# Nanobody substitutions at the surface of a ribonuclease HI family protein

The binder covers a surface of strands, loops and an adjoining helical segment, where exposed aromatic rings lie among acidic and polar side chains. The target is a ribonuclease HI family protein from a candidate division WOR-3 bacterium, and the binder is a 114-residue nanobody. All structures and binding effects described here are computed estimates, and none has been measured.

Target sequence: MRKCELYIDGSSRGNPGEAGCGFVIYSEGKKLLEKSIYLGVKTNNEAEYFGLIEALKAAREVGCEEIMVYSDSELLVNQINGVYKVRALNLKPLRDEALSLLKFFKKWQITHINREQNFETDFLAKKVSKEGKDGKE

Starting nanobody: QVQLVETGGGLVQPGGSLRLSCTASGFIFTPPRRTWYRQAPGKQRELVAVILADGDSANYTDSVRGRFTISRDNTKNMVYLQMNSLKPEDTAVYYCNVAGGDSWGQGTQVTVSS

Co-folded model of the target and the binder:
């Protein structure tokens, strides 16, 4: 049974602004995969949700069966865990998509971590929001 | 079951140095993130440092940046905190942990006083 740890983050240069997300997947203490995705113009909270959604898709593709997700977004963590209601019209469909993807896994948990611990994924998310502006976008 | 044991604390004068060690058992695999926290009397436990699985990438809270260095030895399942230029404000019980860890050791006391 493959158990995976997923670290996710999203970053927007403004709220809304040029945005990116990033994630890293670990299993058995080793990094399986890391990815950065340019999102175009998004809010901070949308970028966080896209980080989660893309990480869950990738976790499924690499055969993760049980997952622990780490996020430095208290809003996202509490909305996914059902502690907060989702009132924002732009976030509700993203939350619903993430919950649908989570049902694929035999077990899942999502936990808030300190932003300083999440510096690896913060870098990945910020890198693509800048590269999208400077590069081929 | 994960067990965490912190050692290396003590009484030191301002400007001095200490090296903390964390032994951990009960992991099947090396955790991707290893951390140090500290808790001063009457205050909440706060993150001090974090190091990634590669042993090269680390981050610190601003109050210790440049003075403290976190390191890890994955073959021995050890993590260390080298503390230089210690200040009275660094006085606390120091704890090691992992990302999302909810079990704590007893910690090791660091006291910086004249």
């Amino acid at each position: 049974m493959r158990k995976c740890e997923l670290y996710i983050d999203g970053s927007s240069r403004g709220n809304p602004g040029e945005a990116g997300c990033g994630f890293v997947i670990y299993s058995e203490g080793k990094k399986l995969l890391e990815k950065s995705i340019y999102l175009g113009v998004k809010t901070n909270n949308e970028a966080e949700y896209f980080g989660l959604i893309e990480a869950l898709k990738a976790a499924r593709e690499v055969g993760c069966e049980e997952i622990m997700v780490y996020s430095d977004s208290e809003l996202l963590v509490n909305q996914i865990n059902g502690v907060y209601k989702v009132r924002a019209l732009n976030l509700k469909p993203l939350r619903d998509e993430a919950l649908s993807l989570l049902k694929f896994f035999k077990k899942w948990q999502i936990t808030h971590i300190n932003r300083e611990q999440n510096f690896e994924t913060d870098f990945l998310a910020k890198k693509v929001s800048k590269e999208g502006k400077d590069g081929k976008e | 079951q994960v067990q965490l044991v912190e050692t290396g604390g003590g009484l030191v004068q301002p400007g001095g140095s200490l090296r903390l060690s964390c032994t951990a058992s009960g992991f099947i695999f090396t955790p991707p993130r290893r951390t140090w926290y500290r808790q001063a009397p009457g205050k909440q436990r706060e993150l001090v440092a974090v190091i990634l699985a590669d042993g090269d990438s680390a981050n610190y809270t601003d109050s210790v940046r440049g003075r403290f260095t976190i390191s890890r030895d994955n073959t021995k399942n050890m993590v260390y905190l080298q503390m230089n230029s210690l200040k009275p404000e660094d006085t606390a019980v120091y704890y090691c942990n992992v990302a999302g860890g909810d079990s704590w050791g007893q910690g090791t006391q660091v006291t910086v006083s004249s």

Numbering is sequential along each chain and follows no antibody scheme. Each trial modifies the incumbent, the best design so far.

## Trial 1

With Pro32→Lys, Arg33→Tyr and Asn59→Gly, the predicted complex seems far more loosely bound. In the incumbent's CDR1, Pro32 rests on target Glu5 and Tyr26, while Arg33 lies against target Tyr7, hydrogen-bonds to the Gln117 backbone and forms a salt bridge with Glu120. Asn59, in CDR2, contacts target Phe119 and hydrogen-bonds to the Glu116 backbone. The variant has no reliable pose. Losing both polar anchors may contribute, but the effects cannot be separated.

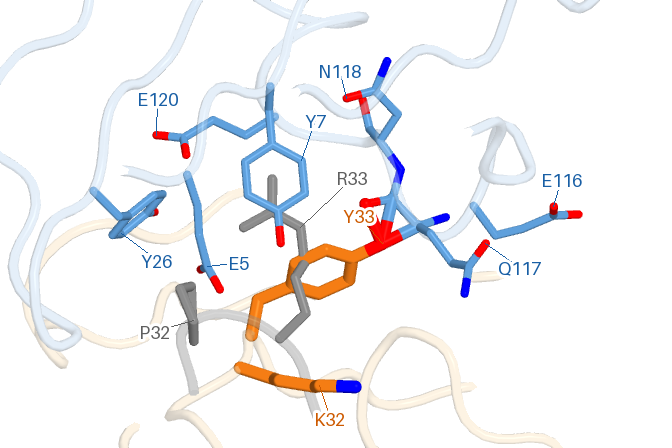
Arg33→Tyr and Pro32→Lys near target Glu5, Tyr7, Tyr26 and Glu120, with old side chains gray, new ones orange and target residues blue. Only one of the repeated predictions is pictured each time, with dashes for its possible hydrogen bonds; only those that persist from model to model count as bonds in the text.

## Trial 2

Ser57→Trp with Asn59→Trp is predicted to weaken binding greatly. Both original CDR2 side chains are small and lie against Phe119 on the target's helix. Two indole rings could crowd that spot, although the variant's placement is too uncertain to show this.

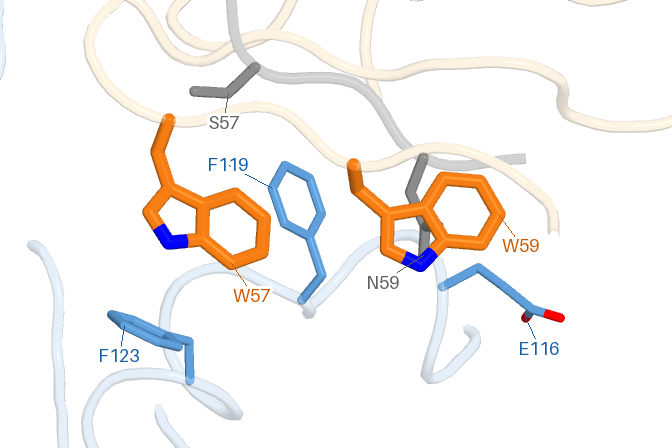
Asn59→Trp and Ser57→Trp beside target Glu116, Phe119 and Phe123.

## Trial 3

Computationally, the binder carrying Phe29→Tyr compares favorably with the incumbent. This CDR1 ring keeps its contact with Glu28 in a target loop and now also reaches the neighboring Gly29. The added hydroxyl plausibly suits this polar edge while preserving aromatic packing. The variant becomes the incumbent.

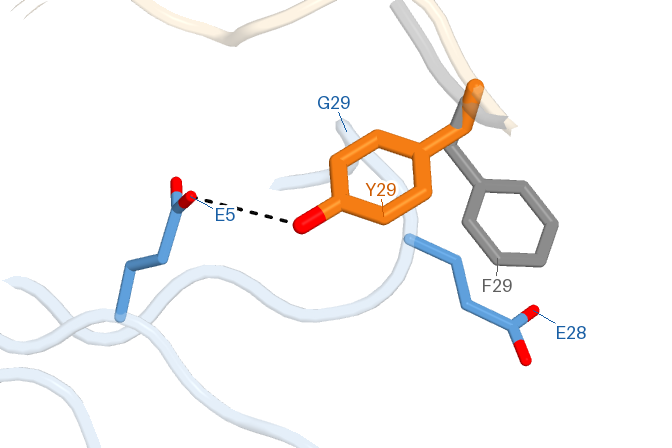
Phe29→Tyr beside target Glu5, Glu28 and Gly29.

## Trial 4

For Asn59→Tyr, the predicted effect on binding is strongly unfavorable, and no dependable pose emerges. Tyrosine might seem a natural partner for target Phe119, but it replaces the compact amide that hydrogen-bonds to the target's Glu116 backbone. Either the added bulk or the loss of that bond could be responsible.

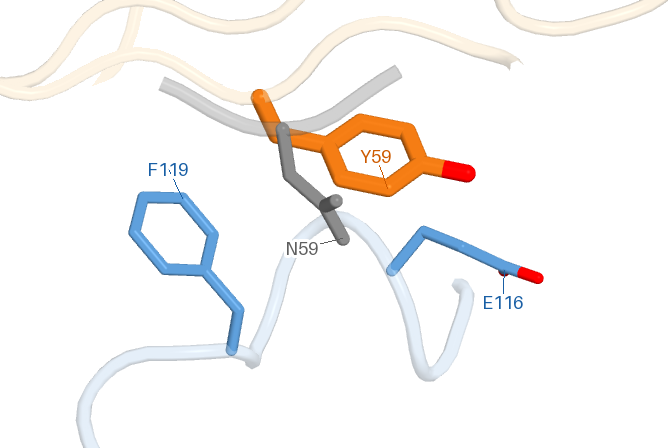
Asn59→Tyr beside target Glu116 and Phe119.

## Trial 5

The Pro32→Trp, Ser57→Thr, Ala99→Gln variant shows much poorer predicted binding. In the incumbent, Ala99 of CDR3 fits against target Tyr7 and Tyr70 and hydrogen-bonds to the latter through its backbone. Pro32 also lies on the target's strands, and Ser57 on its Phe119. All three side chains grow, so crowding is possible, but the variant cannot be placed with confidence.

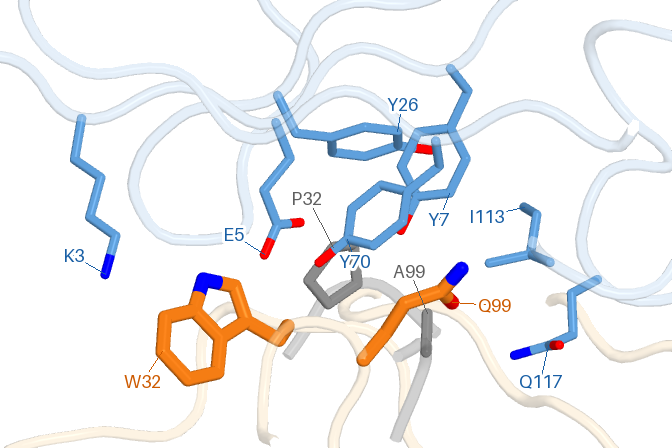
Pro32→Trp and Ala99→Gln near target Glu5, Tyr7, Tyr26 and Tyr70.

## Trial 6

With Tyr29→Arg, Thr35→Gln and Ala58→Leu, the modelled complex appears much less tightly bound. The substitutions remove the ring at target Glu28 and Gly29, lengthen a CDR1 side chain touching target Gln117, and enlarge a CDR2 residue that only grazes target Phe119. Arginine could in principle pair with the nearby glutamates, but there is no credible pose to support that.

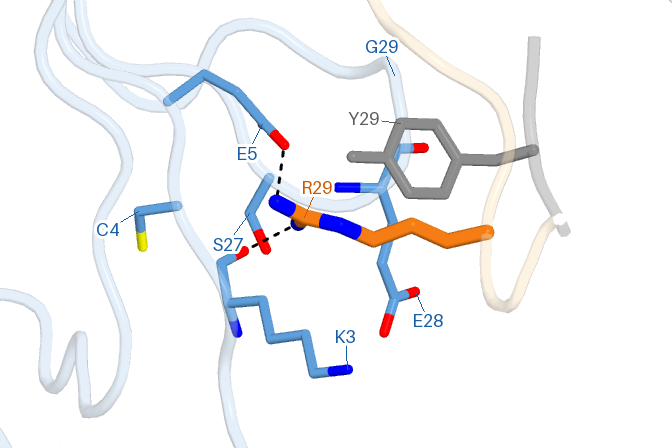
Tyr29→Arg near target Glu5, Glu28 and Gly29.

## Trial 7

Arg33→Val with Asn59→Tyr sharply weakens predicted binding and leaves the pose unresolved. Valine cannot reproduce the arginine's salt bridge with target Glu120. However, Asn59→Tyr alone is similarly damaging in trial 4, so this result says little about valine itself.

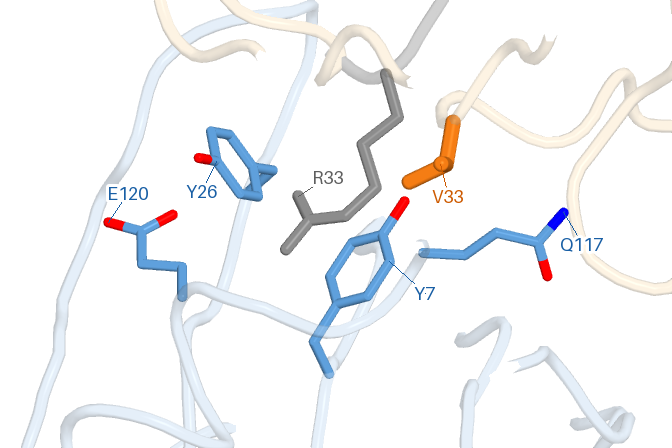
Arg33→Val among target Tyr7, Tyr26, Gln117 and Glu120.

## Trial 8

In the computation, the binder carrying Arg33→Leu and Ala58→Phe compares very unfavorably with the incumbent. Leucine could cover target Tyr7 but offers no charge to Glu120, and phenylalanine adds bulk where the binder only skims target Phe119. With no settled pose, either change may be the cause.

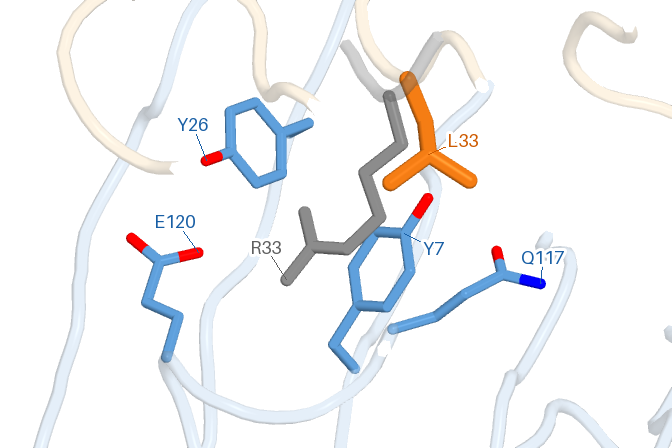
Arg33→Leu, laid onto the earlier design's pose, near target Tyr7, Gln117 and Glu120.

## Trial 9

For Tyr29→Asn, Leu52→Trp and Ala58→Ile, the computed effect is highly unfavorable. Leu52 of CDR2 sits against target Phe119 and Glu120, where tryptophan would need considerably more room. Position 29 loses its ring at the target loop, and position 58 gains a branched side chain. The pose is too uncertain to distinguish these effects.

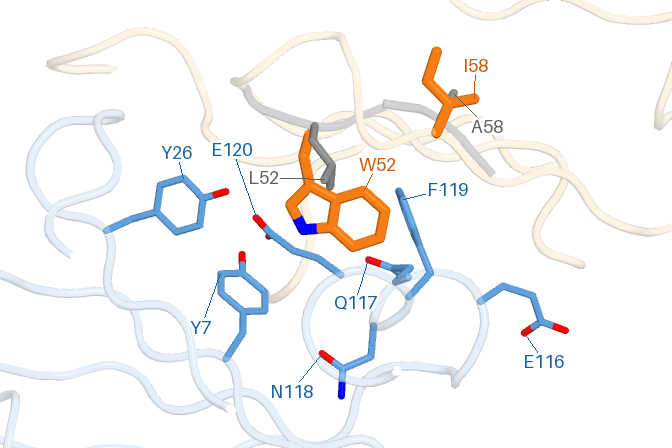
Leu52→Trp and Ala58→Ile, laid onto the earlier design's pose, near target Glu116, Phe119 and Glu120.

## Trial 10

The Tyr29→Leu, Ala99→Val, Gly100→Pro variant shows poorer predicted binding. Leu29 keeps target Glu28 but no longer reaches Gly29. Val99 touches target Gln117, giving up alanine's packing on Tyr7 and Tyr70 and its hydrogen bond to Tyr70. Pro100 rests on that tyrosine, which glycine only brushed.

Elsewhere, binder Thr30 gains a backbone hydrogen bond with target Gly29, while binder Thr35 and Leu47 lose contact with target Gln117 and Asn114, respectively. The gains apparently do not offset the losses.

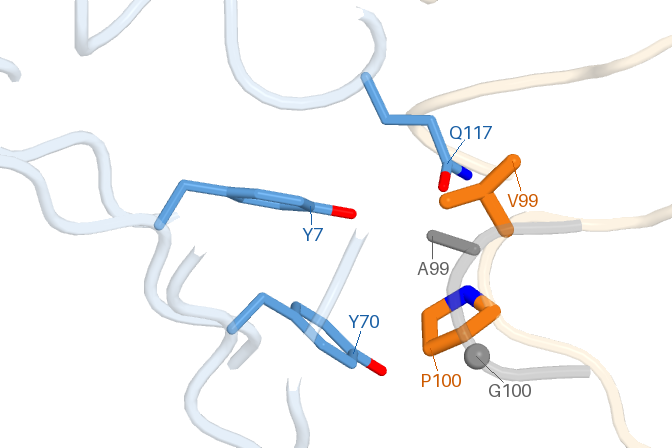
Ala99→Val and Gly100→Pro near target Tyr7, Tyr70 and Gln117.

## Trial 11

With Arg33→Val and Ser57→Arg, the predicted complex seems far more loosely bound. The pair removes the CDR1 charge facing target Glu120 and introduces one in CDR2, beside target Phe119. No trustworthy pose results, so nothing shows the new arginine compensating for the old.

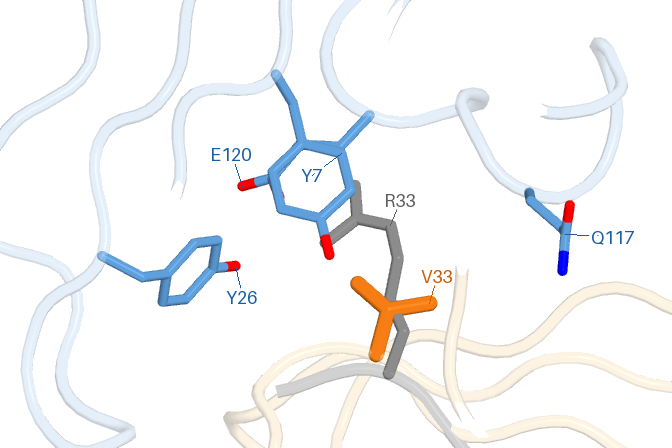
Arg33→Val near target Tyr7, Gln117 and Glu120.

## Trial 12

Combining Tyr29→Asn, Leu52→Ser and Asn59→Leu is expected to weaken binding greatly. The changes reduce the surface offered to the target's Glu28 loop and to Phe119, and remove the amide that bonds to its Glu116 backbone. The variant's position is undetermined, leaving these explanations tentative.

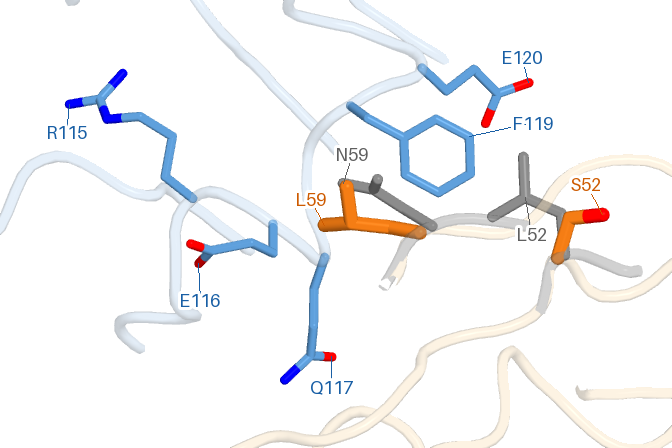
Asn59→Leu and Leu52→Ser, laid onto the earlier design's pose, near target Glu116, Phe119 and Glu120.

## Trial 13

Computationally, the binder carrying Arg33→Val, Ala53→Pro and Ser57→Arg compares very favorably with the incumbent, and its pose shifts. In CDR2, Ala53 only grazed target Tyr26 and Gly29, whereas Pro53 nestles against both Tyr7 and Tyr26. Val33 contacts target Tyr7 and Gln117 and hydrogen-bonds to Tyr7 through its backbone. Arg57 lies along target Phe119 and takes over the salt bridge with Glu120, despite approaching the like-charged Lys31.

The binder's framework Tyr37 gains a hydrogen bond to target Asn114, and its Asp54 meets target Tyr26. Binder Tyr29 leaves target Glu28, and Pro32 leaves target Glu5 and Tyr26.

Only Pro53 distinguishes this variant from trial 11, so it is decisive in this combination. Its rigid, nonpolar ring probably seats CDR2 on the tyrosines in a way that accommodates the relocated arginine. All three substitutions are carried forward.

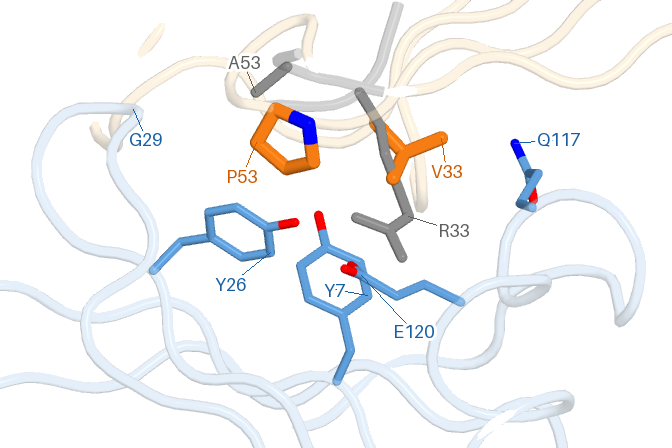
Arg33→Val and Ala53→Pro among target Tyr7, Tyr26, Gln117 and Glu120.

## Trial 14

For Pro32→Gly with Leu52→Thr, the predicted effect is favorable. Pro32, which had moved onto target Tyr70, gives way to a glycine whose backbone hydrogen-bonds to target Glu5. Unlike proline, glycine has an amide hydrogen to donate. The smaller, more polar Thr52 retains target Phe119 and Glu120, while binder Arg57 adds a salt bridge with target Glu34 and packing against Glu120. Threonine may make room for the arginine, but neither substitution is tested alone. Both are kept.

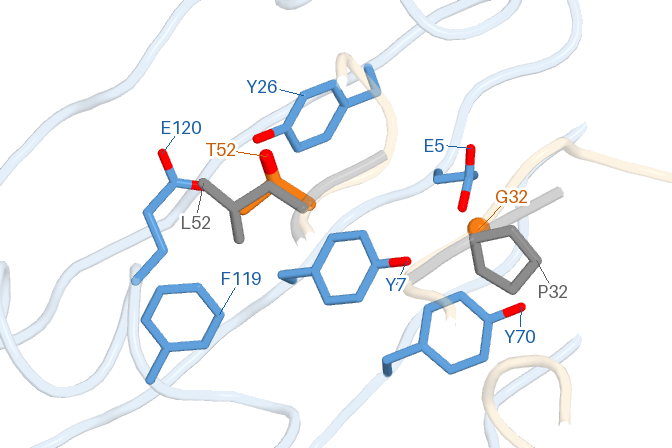
Leu52→Thr and Pro32→Gly near target Glu5, Tyr70, Phe119 and Glu120.

## Trial 15

The Val33→Asn, Asn59→Ala, Ala99→Lys variant shows much poorer predicted binding. Asn33 preserves the contacts with target Tyr7 and trades packing on Gln117 for a hydrogen bond to its backbone. Ala59 still touches target Phe119. Lys99 keeps target Tyr70, hydrogen-bonds to it and extends to Ile113 and Gln117.

Binder Asp54 gains a backbone hydrogen bond with target Gly29, but binder Tyr29 loses target Lys3, and Pro31 loses target Glu28 and Gly29. The contacts do not clearly explain so large a decline, though burying more polar side chains may be costly. The incumbent stays.

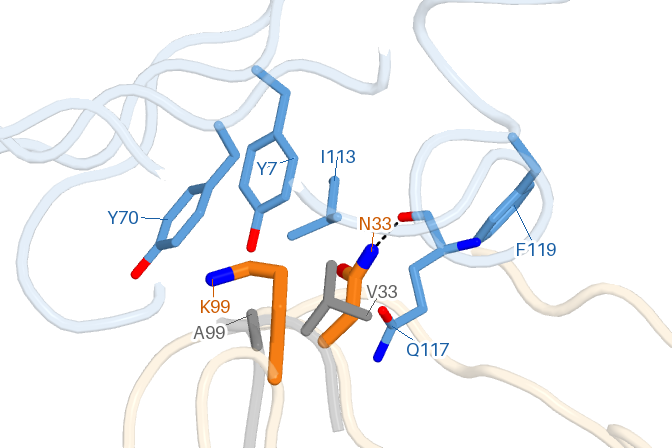
Val33→Asn and Ala99→Lys near target Tyr7, Tyr70, Ile113 and Gln117.

## The best design

The trial 14 design is the best overall, with a confidently modelled interface and much stronger predicted binding than the start. It carries Phe29→Tyr, Pro32→Gly, Arg33→Val, Leu52→Thr, Ala53→Pro and Ser57→Arg.

Final nanobody: QVQLVETGGGLVQPGGSLRLSCTASGFIYTPGVRTWYRQAPGKQRELVAVITPDGDRANYTDSVRGRFTISRDNTKNMVYLQMNSLKPEDTAVYYCNVAGGDSWGQGTQVTVSS

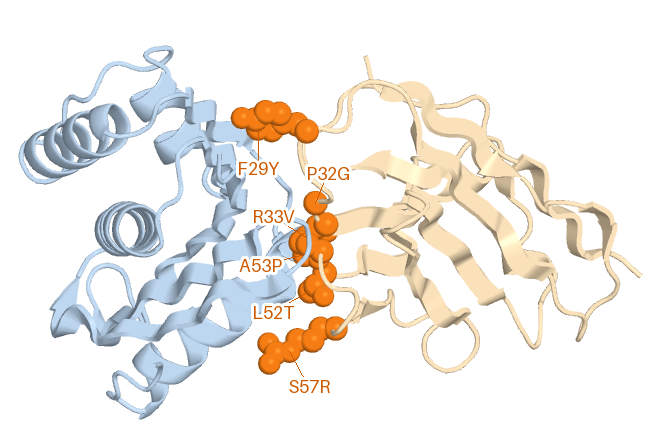
The final complex, with the target pale blue, the binder pale orange and side chains that differ from the start as orange spheres.

## What this target wants

On the target's strands, the predictions favor compact nonpolar side chains: binder Pro53 against Tyr7 and Tyr26, Val33 against Tyr7, and Ala99 against Tyr70. At the polar edge, they favor a free backbone amide at binder position 32 for target Glu5, and tyrosine at 29, which ends up touching target Lys3 and hydrogen-bonding to Glu66.

Around the helix, the preferred design places modest side chains, Val50, Thr52 and Asn59, on target Phe119, while its Arg57 bridges target Glu34 and Glu120. Binder Thr35 and Tyr37 supply hydrogen bonds to target Gln117 and Asn114, respectively.

The predictions disfavor tyrosine at binder position 59, and moving the arginine from 33 to 57 without Pro53. Enlarging positions 58 or 99 and placing tryptophan at 32, 52, 57 or 59 also appear risky, although those changes are seen only in combinations.